The binder in this study covers a mostly helical patch on triosephosphate isomerase, a glycolytic enzyme, here from Actinomycetota. The patch is formed by two helical stretches and the edge of a loop.

Target sequence: MTERVPVIAGNWKMHRDHLEAIQLVQKLAYHLQEDDYEGQEVVVCPPFVALRSVQTLLQSDKLPIHLGAQNCHSEDEGAFTGEISATMLARLDVRYVVVGHSERRELFGETDEIVNAKVAAVQRHKMRPILCVGEVLDQREAGQAVDVVVSQLQGSLAGIRVADPEELVVAYEPVWAIGTGKTATPQDAQDMCAAIRTELASLYDEQTAAGIRIQYGGSVKPGNVRELMSQPDIDGALVGGASLSSEDFALIVGHRR

Starting design, a 63-residue minibinder: MSIPEKFLELYKNMSFEDRIRFRYILLDLIFDGDIDEELREMLYDIALDILAIEASGDYADDR

Folding the sequences together gives this model.
Amino acid sequence: MTERVPVIAGNWKMHRDHLEAIQLVQKLAYHLQEDDYEGQEVVVCPPFVALRSVQTLLQSDKLPIHLGAQNCHSEDEGAFTGEISATMLARLDVRYVVVGHSERRELFGETDEIVNAKVAAVQRHKMRPILCVGEVLDQREAGQAVDVVVSQLQGSLAGIRVADPEELVVAYEPVWAIGTGKTATPQDAQDMCAAIRTELASLYDEQTAAGIRIQYGGSVKPGNVRELMSQPDIDGALVGGASLSSEDFALIVGHRR
Amino acid sequence: MSIPEKFLELYKNMSFEDRIRFRYILLDLIFDGDIDEELREMLYDIALDILAIEASGDYADDR
């Protein structure tokens, strides 16, 4: 039986400046207990402008919270005005980088090829990608949800090696549930996460797939996180709006209490 | 020494636990406090200087 260490990541999206970020992390840490960090990884993913401030706080206050970023560019440097490289993020002690988030695929035209290059850049700089995959409503209604997610994994992970399964995280985002009032049942979330693990076994091997953490990135709230985390193939969460409330995120992190 | 400078000197001499508590209280006043805007701006500037102290590790030796 594989014992995967859960990863609870808060994706703040485009919220909180550099001092607001410090307040949020301090309040979060105030609500967390030593048990919440044992056998589980807690990640906060602030916007780029707040990364240095949060890094400082985590170091100075000795908080066992990991720093994440919401994106990176695939090139290490160059004439890419406005972009942030994996090199820059690694210098800030970033551990996790969200790549291929549904909002970036939809709003900024990120393709599987673009996402693949970002995965490679994150790994090249010794950080851990959180690769987002998921189907939109039309694809689900057409019975294509698994095929879409499998295709995204194949495209995004083409040529990507996984020597240590803990260094790749996959987040399943049921895009049709985000902002629609619909939510995946724990069984529906489990079915898709199991399909993802099956495809990872095909891309790599059974041992590697058994060690890769798979997050649920739909609507995660204090009221549903325990049942989601009880599923065999759900190893954490990529939390959106609830991650902006220190109380709610702490309850989500504290799902085992 | 100005009032802001005196606060920063006191901060540098606080224990680890007291610096955490002070920052918590300071940010609570800045973002959630019922204070006038002039005071909020002064406290915000103090918070920026405190962040610089934390980044550099520039503390006194009375730990």

All structures and binding outcomes here come from computer prediction, and none has been measured. Each mutant is made from the best design so far and compared with it. Swaps are always in the binder, and the residues they touch belong to the target.

What does Tyr24Trp + Leu48Glu do, given that Tyr24 rests on the target's Gln26, Lys27 and Tyr30, and Leu48 on Leu19? The mutant outperforms the starting design in silico, and both swaps are kept. Trp24 lies against Lys27 and Tyr30, while Glu48 keeps the Leu19 contact and hydrogen-bonds to His18. The binder's Arg23 and Asp28 gain hydrogen bonds to the target's Gln26 and Gln23, respectively. These polar links may explain the gain, though neither swap can claim it alone.

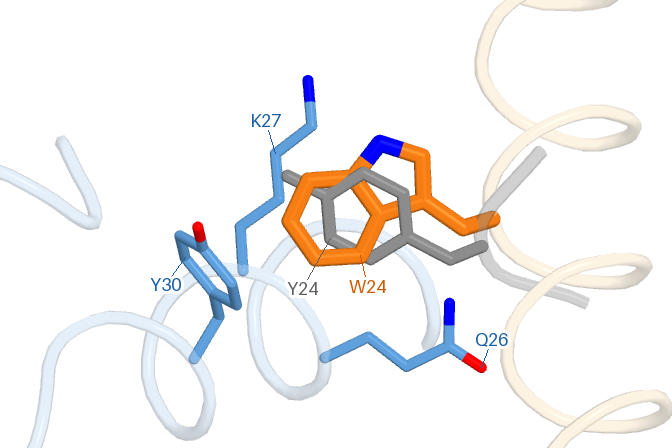
Tyr24Trp beside Gln26, Lys27 and Tyr30, with the old side chain gray, the new one orange and target residues blue, as in all close-ups. These views use one predicted model apiece and draw its polar contacts as dashes; a bond that most other predictions lack is treated as absent in the text.

Binder Leu27 touches the target's Ile22 and Gln23, Asp32 bonds to Gln23 and Lys27, and Glu54 meets Ser60 near the like-charged Asp61. How does Leu27Val + Asp32Leu + Glu54Asp fare? It underperforms badly in silico, and no reliable binding arrangement emerges. Leucine cannot replace Asp32's hydrogen bond and salt bridge, and the other two side chains lose reach, so any of the three could contribute.

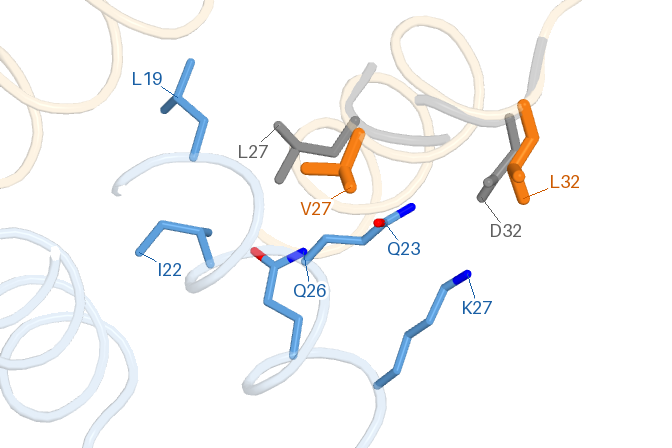
Leu27Val and Asp32Leu, laid onto the earlier design's pose, near target Leu19, Ile22, Gln23, Gln26 and Lys27.

What about Tyr44Phe + Leu51Tyr + Ala55Ser, where Tyr44 leans on the target's Leu19, Leu51 sits against Ser53 and Thr56, and Ala55 grazes Arg52 and Thr56? In silico, this mutant underperforms by a wide margin. It cannot be placed on the target with confidence, so there are no contacts to explain the result.

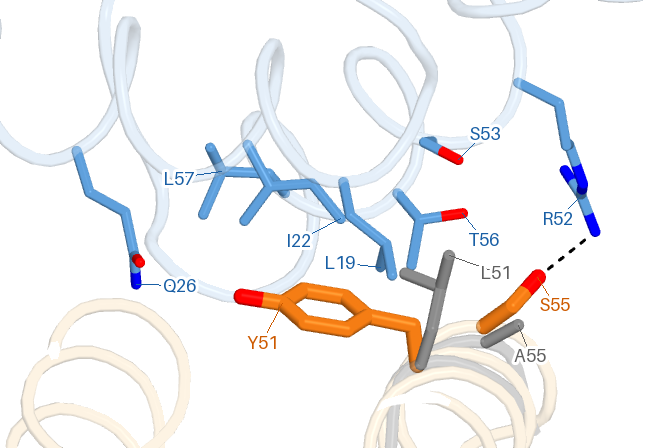
Leu51Tyr and Ala55Ser near target Leu19, Ile22, Arg52, Ser53, Thr56 and Leu57.

Ile20 contacts the target's Asp61, and Tyr44 contacts Leu19. What follows from Ile20Val + Tyr44Phe? The pair underperforms in silico. Phe44 still covers Leu19, but Val20 only brushes Gln26 and Asp61. Shorter reach at position 20 is a plausible cause, though the missing tyrosine hydroxyl may also matter.

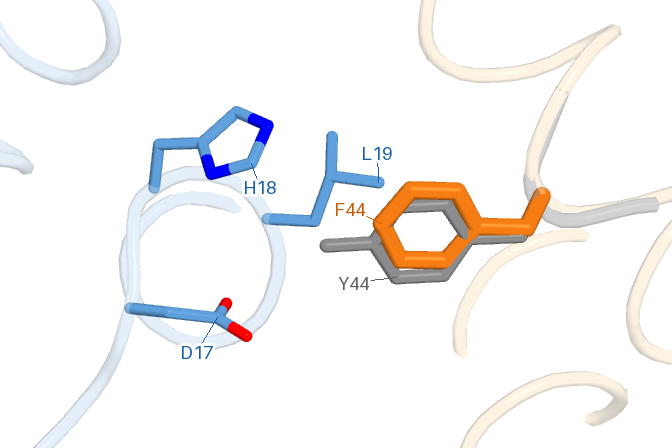
Tyr44Phe beside target Asp17, His18 and Leu19.

How does Phe16Leu + Tyr44Arg + Leu51Val compare, when the old residues touch the target's Asp61, Leu19, and Ser53 with Thr56, respectively? It roughly matches the best design so far in silico and is not kept. Leu16 still meets Asp61, while Arg44 and Val51 make only faint contact. A new backbone hydrogen bond between binder Ala55 and target Arg52 may offset the looser fit.

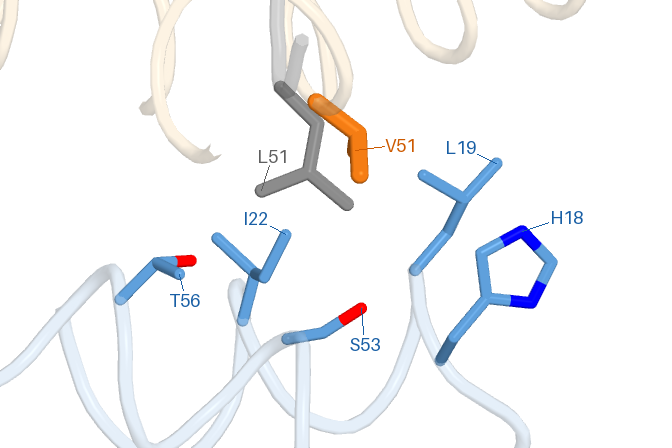
Leu51Val among target His18, Leu19, Ile22, Ser53 and Thr56.

Phe7 has no lasting contact with the target, and Ile20 lies against Asp61. What comes of Phe7Ile + Ile20Lys? This mutant outperforms the best design so far in silico and replaces it. Ile7 stays out of the interface, and Lys20 rests on Asp61. A positive side chain should suit that acidic neighbor, although no salt bridge appears. Binder Glu54 also no longer sits close to Asp61, which may ease repulsion.

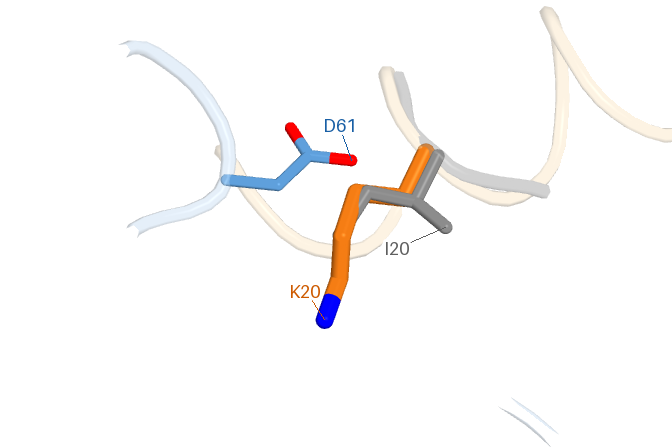
Ile20Lys next to target Asp61.

Phe31 spans the target's Leu19, Glu20 and Gln23, Glu54 hydrogen-bonds to Ser60, and Ala55 skims Arg52 and Thr56. What is the effect of Phe31Val + Glu54Tyr + Ala55Glu? The combination underperforms in silico. Glu55 forms a salt bridge with Arg52, but Val31 loses Leu19, and Tyr54 lies on Thr56 and Ser60 without the hydrogen bond. The losses seem to outweigh the new charge pair.

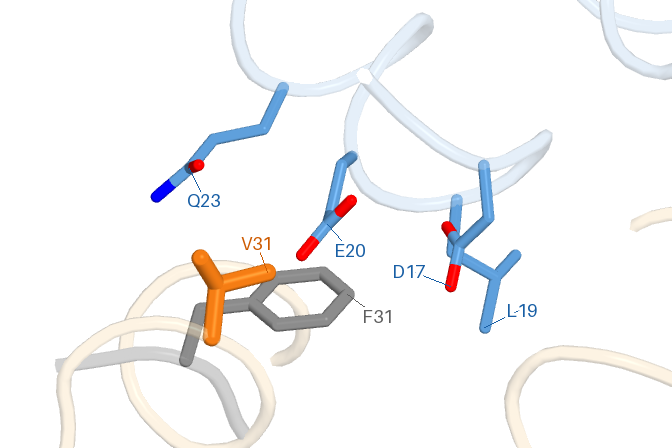
Phe31Val facing target Asp17, Leu19, Glu20 and Gln23.

What happens with Trp24Phe + Tyr44Arg + Leu51Val, where Trp24 covers the target's Gln26, Lys27 and Tyr30, Tyr44 meets His18 and Leu19, and Leu51 meets Ser53 and Thr56? In silico, the mutant underperforms. Phe24 keeps only Lys27, Arg44 and Val51 touch lightly, and binder Arg23 and Asp28 lose their bonds to Gln26, Gln23 and Lys27. The other two swaps appeared earlier with no net cost, so the smaller ring is the likeliest cause.

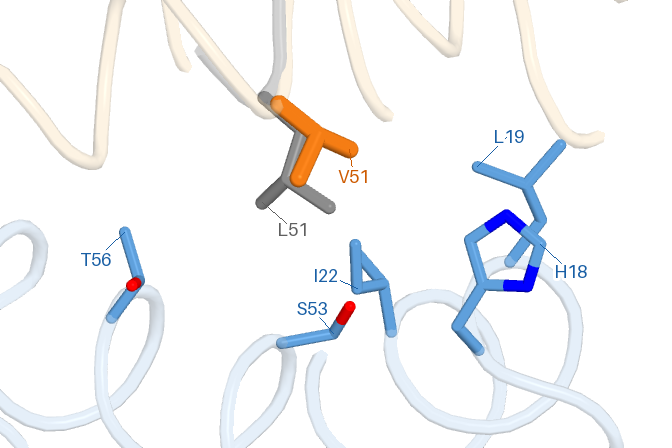
Leu51Val with target His18, Leu19, Ile22, Ser53 and Thr56.

Phe16 sits on the target's Asp61, Tyr44 on His18 and Leu19, and Tyr59 has no regular partner. Where does Phe16His + Tyr44Arg + Tyr59Glu land? It outperforms the best design so far in silico, and all three swaps carry forward. His16 hydrogen-bonds to the backbone of Ser60, Arg44 grazes Asp17 and Leu19, and Glu59 makes no steady contact. A ring that can hydrogen-bond probably suits this polar edge, though its share is not isolated.

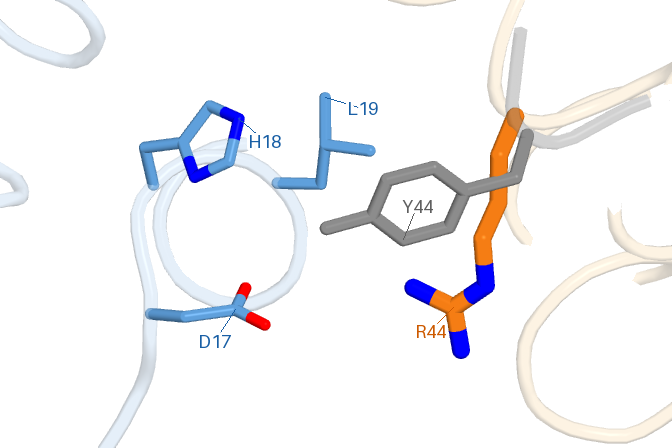
Tyr44Arg beside target Asp17, His18 and Leu19.

How does Lys20Leu + Phe31Tyr + Arg44Tyr do, with Lys20 on the target's Asp61, Phe31 on Leu19, Glu20 and Gln23, and Arg44 just reaching Asp17 and Leu19? It underperforms heavily in silico. Tyr44 settles on Leu19, but Leu20 hardly reaches Asp61, Tyr31 loses Gln23, and binder Glu54 loses its hydrogen bond to Ser60. Removing two positive charges near target aspartates may add to the cost.

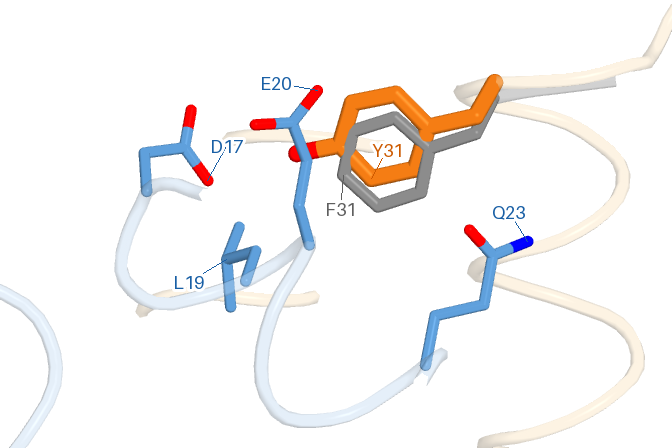
Phe31Tyr facing target Asp17, Leu19, Glu20 and Gln23.

What does Pro4Glu + Lys6Glu + Leu39Ile bring, at three positions with no persistent target contact? Performance in silico is about level, and the swaps are dropped. The new residues also stay clear of the target, which likely explains why little changes.

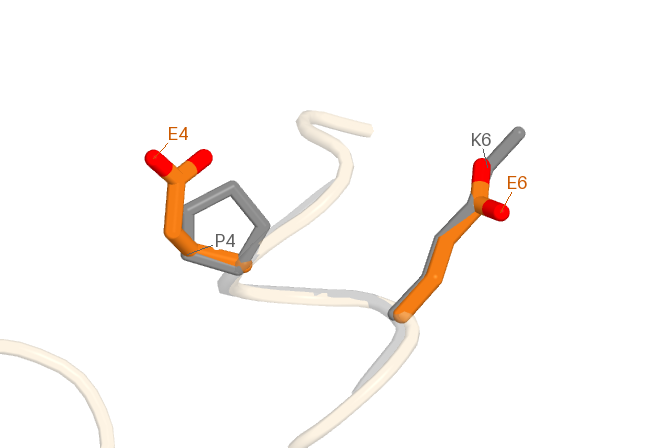
Pro4Glu and Lys6Glu, with no target residue close enough to draw.

Trp24 lies on the target's Lys27 and Tyr30, Asp28 bonds to Gln23 and Lys27, and Glu48 hydrogen-bonds to His18 while touching Leu19. What results from Trp24Tyr + Asp28Ser + Glu48Phe? The mutant underperforms sharply in silico. Tyr24 retains only Lys27, Ser28 and Phe48 make glancing contacts, and binder Arg23 lets go of Gln26. Losing so many polar links together is the probable reason.

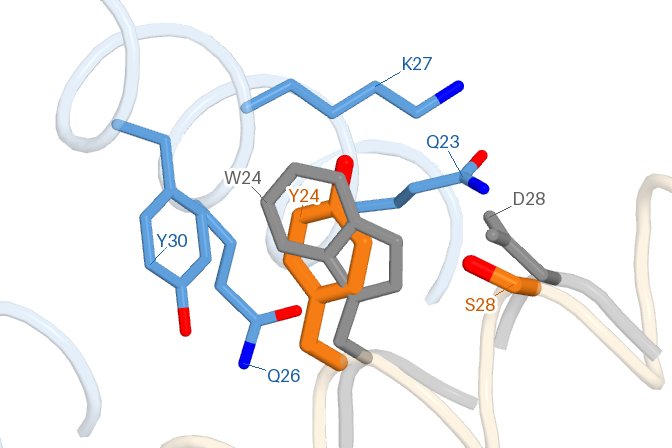
Trp24Tyr and Asp28Ser near target Gln23, Gln26, Lys27 and Tyr30.

And Asp28Asn + Leu51Val, where Asp28 bonds to the target's Gln23 and Lys27, and Leu51 touches Ser53? This pair underperforms in silico. Neutral Asn28 keeps the Gln23 hydrogen bond but gives up the Lys27 salt bridge, and Val51 makes only slight contact. Binder Arg23 and Glu54 also lose their hydrogen bonds, so the cost may be spread across the interface.

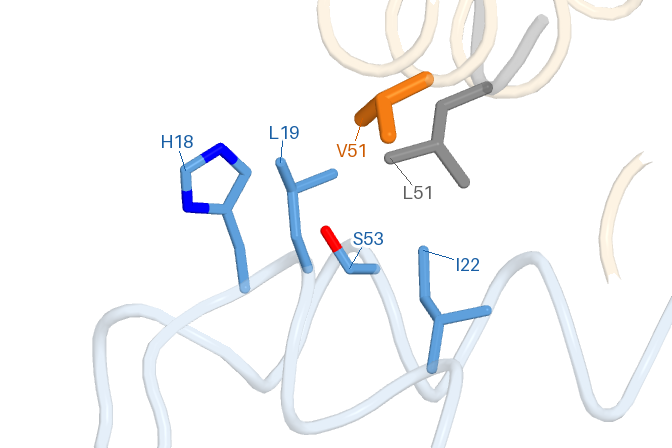
Leu51Val near target His18, Leu19, Ile22 and Ser53.

Ser15, Gly57 and Asp58 all lack a consistent target partner. What does Ser15Pro + Gly57Arg + Asp58Asn change? In silico it outperforms the best design so far, and it takes over that role. Asn58 hydrogen-bonds to Ser60 and the backbone of Thr56 and rests against Gln59, while binder Glu59 gains a salt bridge with Arg52. Pro15 and Arg57 form no steady contacts. Unlike aspartate, asparagine can donate a hydrogen bond to a backbone carbonyl, which may help, though the other swaps could contribute by shaping the helices.

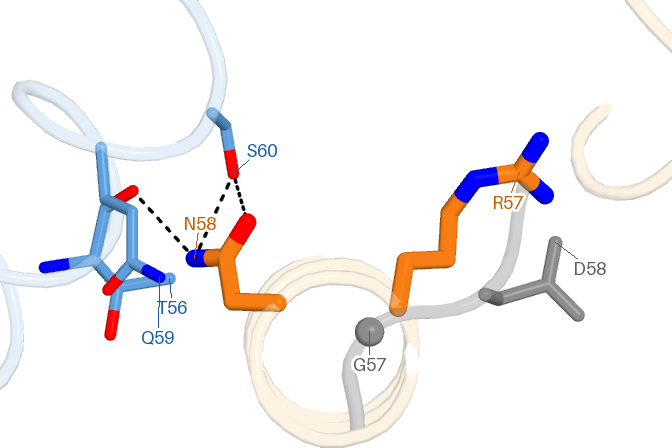
Asp58Asn and Gly57Arg near target Thr56, Gln59 and Ser60, with the old binder laid onto the new pose.

Binder Arg23 bonds to the target's Gln26 and Asp61, and Asp32 to Gln23 and Lys27. How does Arg23Lys + Asp32Leu turn out? It underperforms severely in silico. Lys23 holds the Asp61 salt bridge but misses Gln26, and Leu32 forms neither of aspartate's bonds. New backbone hydrogen bonds elsewhere do not make up for this. Both mutants carrying Asp32Leu fall far behind, suggesting that this spot favors an acid, although the swap is never tested alone.

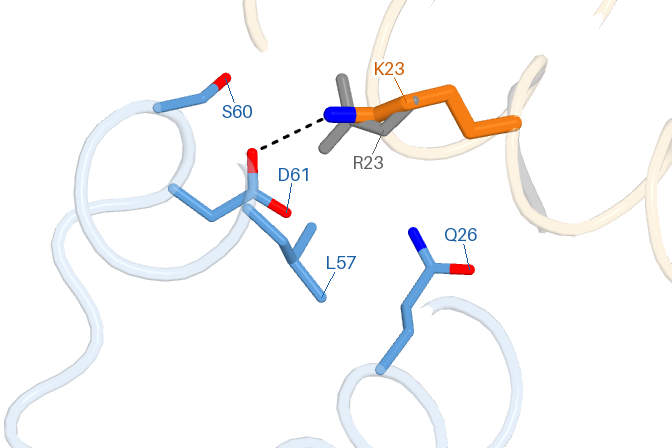
Arg23Lys near target Gln26, Leu57, Ser60 and Asp61.

What of Asp28Asn + Leu51Phe, with Asp28 bonded to the target's Gln23 and Lys27, and Leu51 now against Leu19 and Ile22? The mutant about ties in silico and is not adopted. Asn28 again keeps only the Gln23 bond, while Phe51 reaches Ile22, Thr56 and Leu57. The larger hydrophobic side chain may compensate for the lost salt bridge and for hydrogen bonds lost by binder His16 and Arg23.

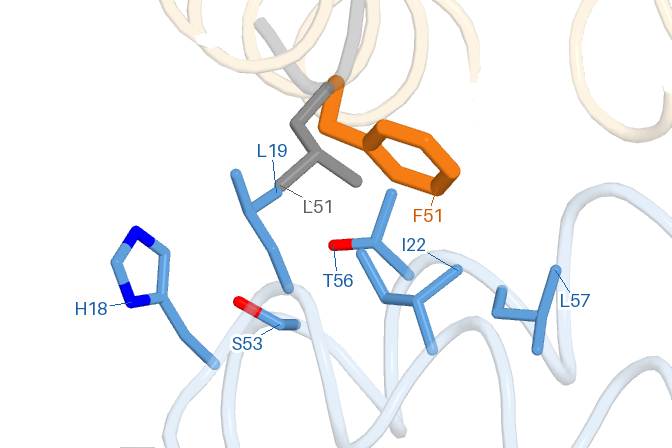
Leu51Phe among target His18, Leu19, Ile22, Ser53, Thr56 and Leu57.

The overall best is therefore the Ser15Pro + Gly57Arg + Asp58Asn mutant, which also inherits Tyr24Trp + Leu48Glu, Phe7Ile + Ile20Lys and Phe16His + Tyr44Arg + Tyr59Glu. It far outperforms the starting design in silico, with a confidently predicted interface.

Final design: MSIPEKILELYKNMPHEDRKRFRWILLDLIFDGDIDEELREMLRDIAEDILAIEASRNEADDR

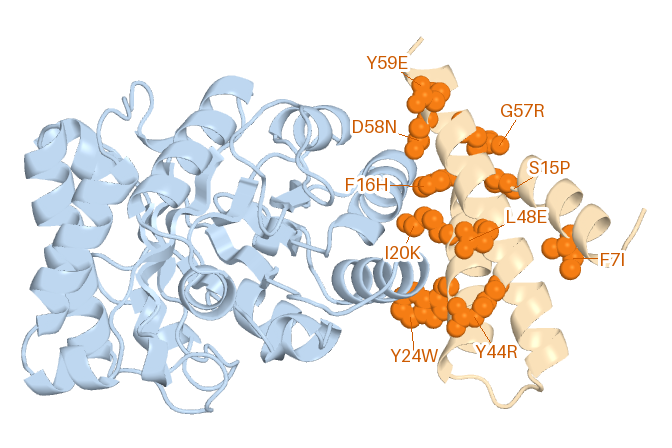
The whole final complex, with the target pale blue, the binder pale orange and side chains that differ from the start as orange spheres.

Against this target, the predictions favor a hydrophobic center ringed by polar partners. Binder Leu27, Phe31, Ala47 and Leu51 cover the target's Leu19 and Ile22, and Trp24 lays a broad ring across Gln26, Lys27 and Tyr30. Acids at binder positions 28 and 32 engage the target's Gln23 and Lys27, and Glu48 bonds to His18. Around the target's Ser60 and Asp61, the favored binder residues are basic or able to hydrogen-bond: His16, Lys20, Glu54, Asn58 and Arg23, which also reaches Gln26. Binder Glu59 pairs with target Arg52.

Since the swaps come in groups, the cautions are inferences. The predictions lean against smaller rings at binder position 24, valine or leucine at 20, replacing Phe31, shortening Arg23 and, most strongly, trading the acids at 32 or 48 for hydrophobic side chains.